Scientist: How does a binder grip a surface where arginines and lysines lie among tyrosines and aliphatic side chains? That is the problem at this site on the ferric uptake regulation protein from Prevotellaceae.

The target sequence is: MAREETQRAYDVLNKFLKSDNHRKTPERYAVLDAIYSMDSLFTMDALNEALNEKRFRVSRATLYNCMNLFLKLGLVVRHHLQDAIVYEAAFSAQGYVRLICRMCGRVTELKNLELEKTIGEMKISRFRKDNFTLYLYGVCGKCQSKKIR

The starting 93-residue minibinder is: GFKRRVQALLNTMDRFYAEYGEELSNDDFYETMDDAEEILEAMLEGKPISEKEVKRVLYLMRQHAKEMSGSMRAKFEAIIATFEALANAYLNQ

Colleague: It faces the site with its first two helices. Every structure and outcome here comes from a computational prediction, not an assay. Each variant makes one substitution in the incumbent, the best binder so far, and is compared with it.

Scientist: What does Y30H do to binding strength?

Colleague: Predicted binding strength decreases. Tyr30, on helix 2, rests against the target's Ala61 and Asn65 and hydrogen-bonds to Asn68. Histidine gives no reliable pose; its smaller, more polar ring may cover that surface poorly.

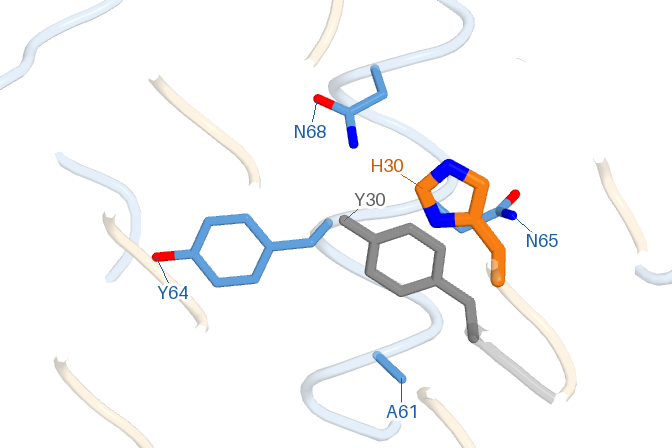
Y30H near target Ala61, Tyr64, Asn65 and Asn68, with the old side chain gray, the new orange and target residues blue. Only one of the repeated predictions is pictured each time, with dashes for its possible hydrogen bonds; some don't hold up in repeat predictions, and the text doesn't count them.

Scientist: Does E37Y make it bind better?

Colleague: No, it is predicted to bind worse. Glu37, on helix 2, hydrogen-bonds to the backbone of target Arg60 and Ala61. Tyrosine probably cannot replace a carboxylate there, though its placement is uncertain.

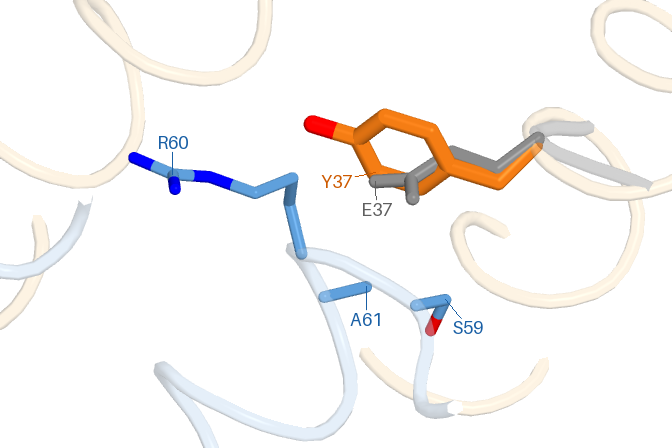
E37Y laid onto the earlier pose, beside target Ser59, Arg60 and Ala61.

Scientist: If we make Y30R, do we lose affinity?

Colleague: Yes, modelled affinity falls, and the pose is doubtful. Like histidine, arginine may fail to replace tyrosine's packing, and it brings positive charge toward a basic surface.

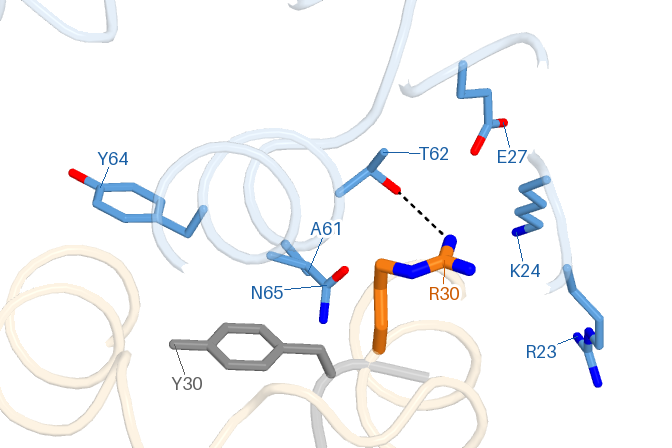
Y30R with nearby target residues, including Arg23, Lys24, Ala61 and Asn65.

Scientist: Up, down or flat for E31D?

Colleague: Up, in the prediction, so this becomes the incumbent. On helix 2, Asp31 keeps glutamate's salt bridge to target Arg23 but no longer lies against it. The binder's Asp27 and Asp28 now engage that arginine, and Asp27 hydrogen-bonds to target Asn65. The shorter side chain may make room for its neighbours.

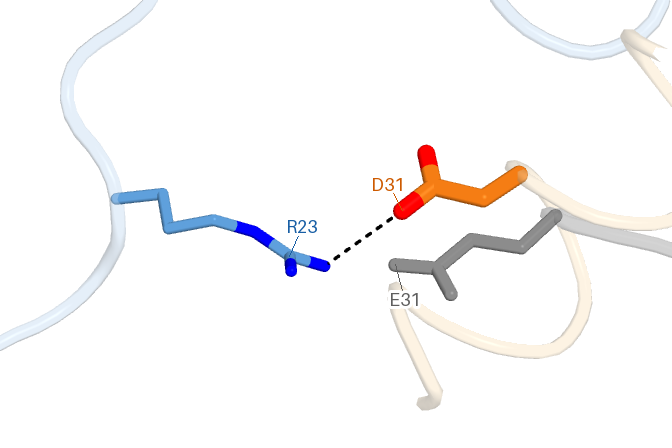
E31D beside target Arg23.

Scientist: Which way does E37Q shift affinity?

Colleague: Downward; affinity is expected to drop. Glutamine is about the size of glutamate, yet yields no dependable pose. That suggests the hydrogen bonds to the target's Arg60 and Ala61 backbone benefit from a charged acceptor.

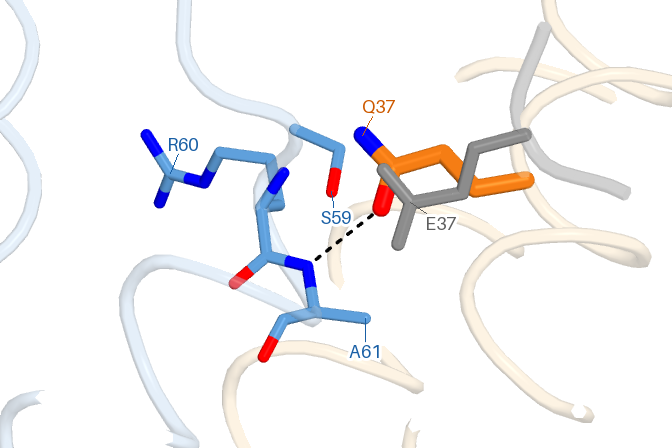
E37Q beside target Ser59, Arg60 and Ala61.

Scientist: What is the impact of G21L?

Colleague: Computed binding strength increases greatly, and the substitution is carried forward. Gly21, on helix 1, offers only a backbone hydrogen bond to target Asn68. Leucine keeps it and nestles among the target's Tyr64, Met67, Asn68, Leu71, Arg78 and Tyr87. Burying this largely nonpolar patch apparently outweighs losses elsewhere, including binder Glu22's salt bridge and Tyr30's hydrogen bond.

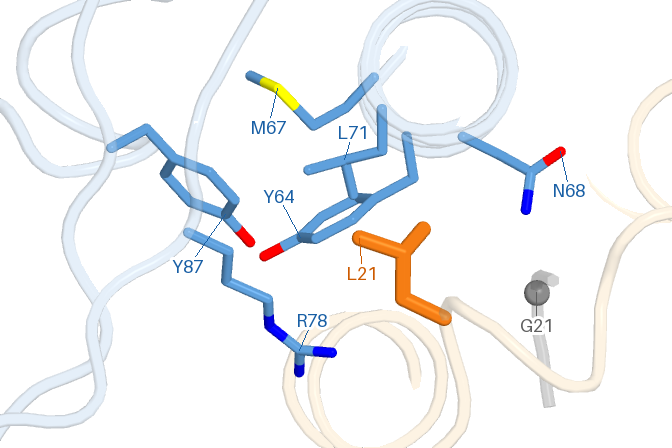
G21L among target Tyr64, Met67, Asn68, Leu71, Arg78 and Tyr87.

Scientist: Is binding better with A18E?

Colleague: Yes, predicted binding goes up, giving a new incumbent. Ala18, on helix 1, touches target Tyr64 and makes a backbone hydrogen bond to Arg78. Glutamate retains both, reaches target Ile85 and hydrogen-bonds to Tyr87, so its length and polar tip probably both help. Binder Asp34 also gains bonds to target Lys24 and Thr62.

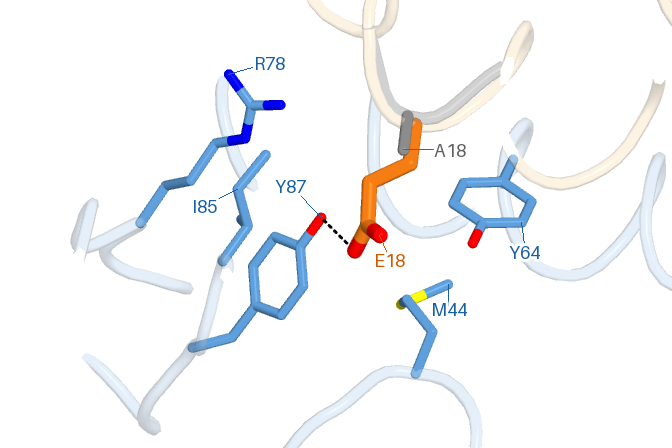
A18E among target Met44, Tyr64, Arg78, Ile85 and Tyr87.

Scientist: Does E37K cost affinity?

Colleague: Yes, modelled affinity falls sharply. There is no trustworthy pose, but lysine cannot accept the hydrogen bonds that glutamate takes from the target's backbone, and target Arg60 may repel it.

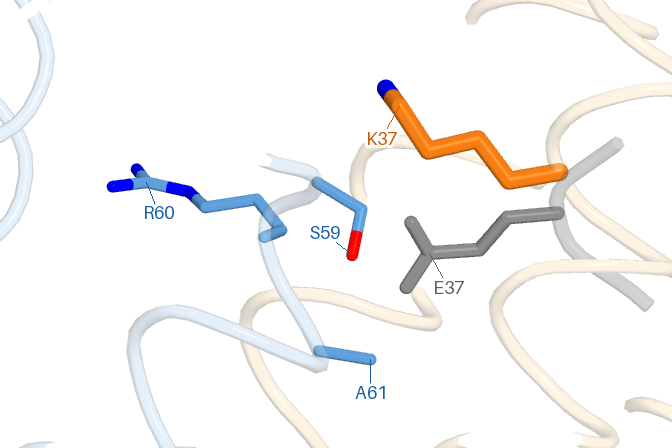
E37K beside target Ser59, Arg60 and Ala61.

Scientist: Is the L21I variant up, down or flat?

Colleague: Flat, as computed, so Leu21 stays. Isoleucine covers nearly the same patch, touching target Arg78 instead of Tyr87, and keeps the backbone bond to Asn68. Either branched hydrophobe seems to fit.

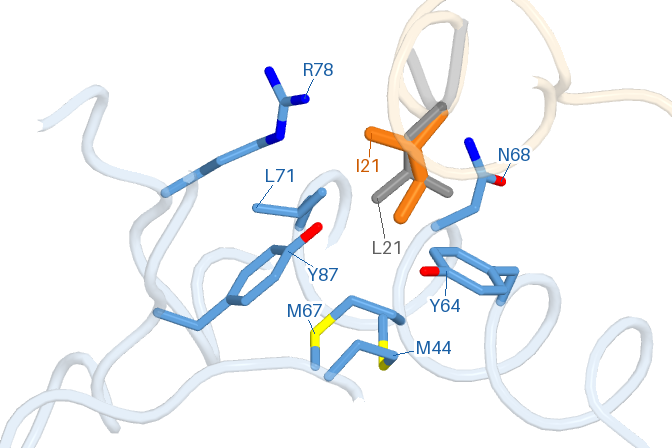
L21I amid target residues including Tyr64, Met67, Leu71, Arg78 and Tyr87.

Scientist: In which direction does E18V move affinity?

Colleague: Downward; the predicted drop is large. Valine keeps the contacts with target Tyr64 and Arg78 but loses Ile85 and the hydrogen bond to Tyr87. Binder Leu21 also parts from target Met67 and Tyr87. A short, branched residue apparently lacks the reach and may disturb neighbouring packing.

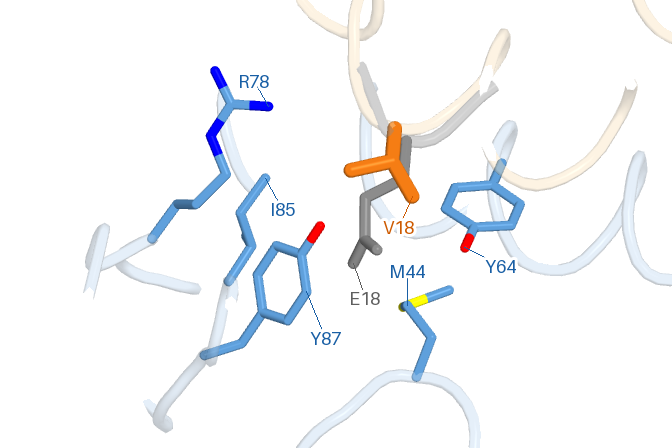
E18V among target Met44, Tyr64, Arg78, Ile85 and Tyr87.

Scientist: How does E18R affect binding strength?

Colleague: Predicted strength decreases greatly. Arginine lies against target Tyr64 and hydrogen-bonds to it, but gives up glutamate's contacts with Arg78, Ile85 and Tyr87. Binder Leu21 again loses part of its packing. Length alone seems insufficient, and positive charge may sit badly near target Arg78.

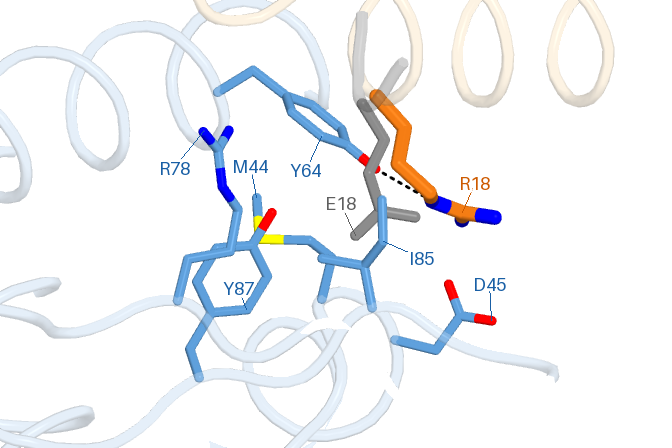
E18R among target Met44, Asp45, Tyr64, Arg78, Ile85 and Tyr87.

Scientist: Does S25D improve binding?

Colleague: No, computed binding stays about the same, and serine remains. Ser25, in the loop between the first two helices, hydrogen-bonds to target Lys72, whereas aspartate only grazes Lys72 and Asn68. That bond seems to contribute little.

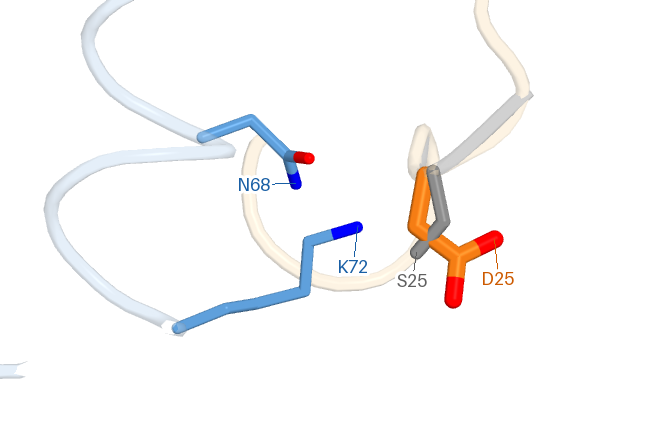
S25D beside target Asn68 and Lys72.

Scientist: With L24N, do we lose affinity?

Colleague: Yes, predicted affinity falls steeply. Leu24, in the same loop, makes a backbone hydrogen bond to target Asn68, which asparagine hardly contacts. The binder's Leu21 and Asp27 also lose hydrogen bonds, and Tyr30 leaves target Ala61. Leucine may hold the loop in a shape that seats both helices.

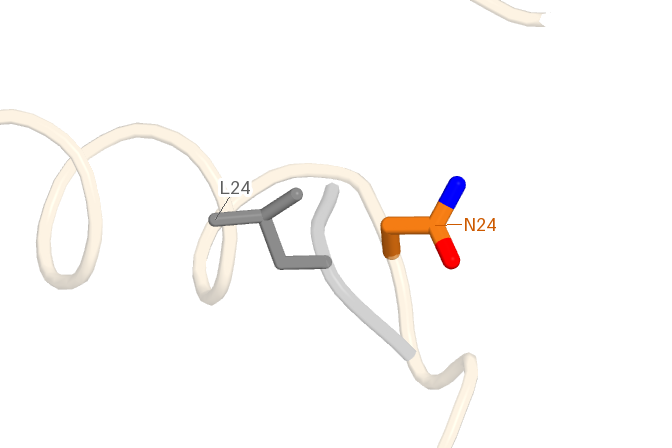
L24N with the old binder laid onto the new pose and no target residue close enough to draw.

Scientist: And Y30F: up, down or flat?

Colleague: Down, by prediction. Phenylalanine meets target Ala61, Tyr64 and Asn65 just as tyrosine does. The hydroxyl makes no hydrogen bond to the target in the incumbent, so the contacts don't explain this result.

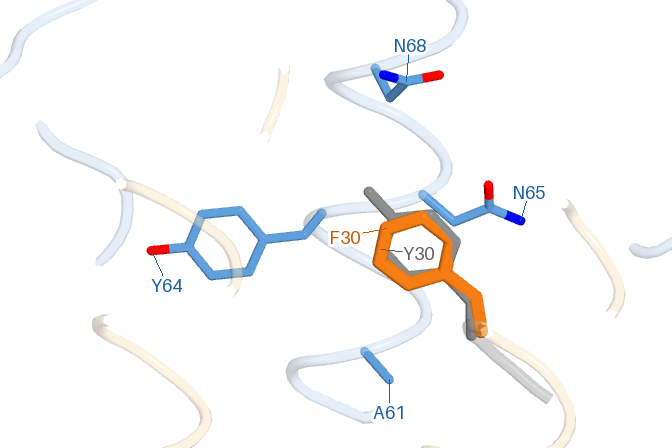
Y30F beside target Ala61, Tyr64, Asn65 and Asn68.

Scientist: Where does D27A take affinity?

Colleague: Downward; it is expected to drop. Asp27, on helix 2, forms a salt bridge with target Arg23 and a hydrogen bond with Asn65. Alanine makes no lasting contact, and the binder's Leu24 and Asp34 each lose a hydrogen bond. The carboxylate probably helps anchor this helix.

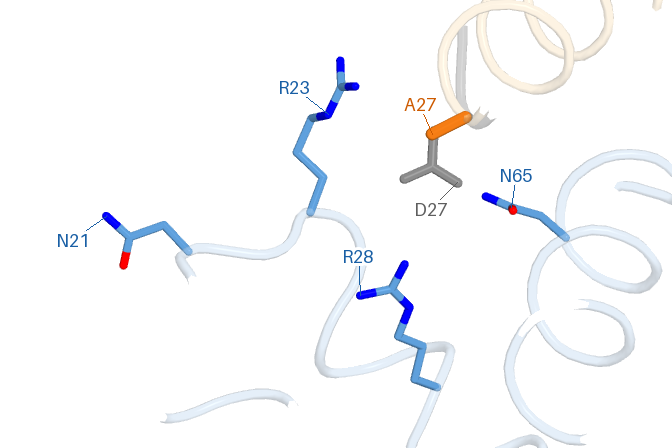
D27A near target Asn21, Arg23, Arg28 and Asn65.

Scientist: What effect does E67G have on binding strength?

Colleague: Modelled strength is essentially unaffected, and the incumbent stands. The binder's position 67 is on helix 3, where neither residue keeps contact with the target.

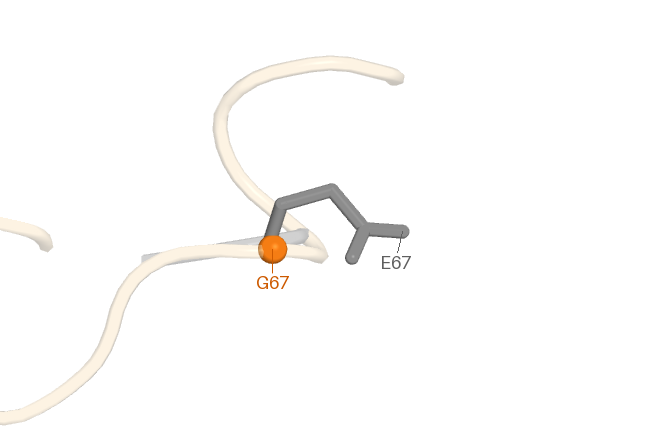
E67G, with no target residue close enough to draw.

Scientist: Which design is best overall?

Colleague: The one carrying E31D, G21L and A18E, which has a confidently modelled interface and is predicted to bind far better than the start.

Its sequence is: GFKRRVQALLNTMDRFYEEYLEELSNDDFYDTMDDAEEILEAMLEGKPISEKEVKRVLYLMRQHAKEMSGSMRAKFEAIIATFEALANAYLNQ

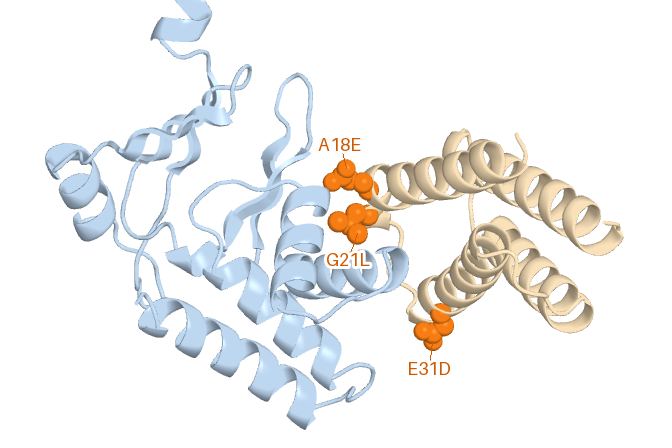
The whole final complex, target pale blue and binder pale orange, with binder Glu18, Leu21 and Asp31 as orange spheres.

Scientist: So what does this target want from a binder?

Colleague: On helix 1, the predictions favor leucine or isoleucine at 21, covering the patch around target Tyr64, Met67 and Leu71, and glutamate at 18, reaching target Ile85 and Tyr87. On helix 2, they favor aspartates at 27 and 31 facing target Arg23, tyrosine at 30, and glutamate at 37 against the backbone of target Arg60 and Ala61. The connecting loop does better with leucine at 24. The binder's Asp14, Tyr17 and Asp34 also line the interface, though no variant tests them.

Binder positions 25 and 67 tolerate the substitutions tried. The predictions argue against replacing Tyr30 or removing the carboxylate at 27 or 37, and most strongly against positive charge at 18 or 37, valine at 18 and asparagine at 24.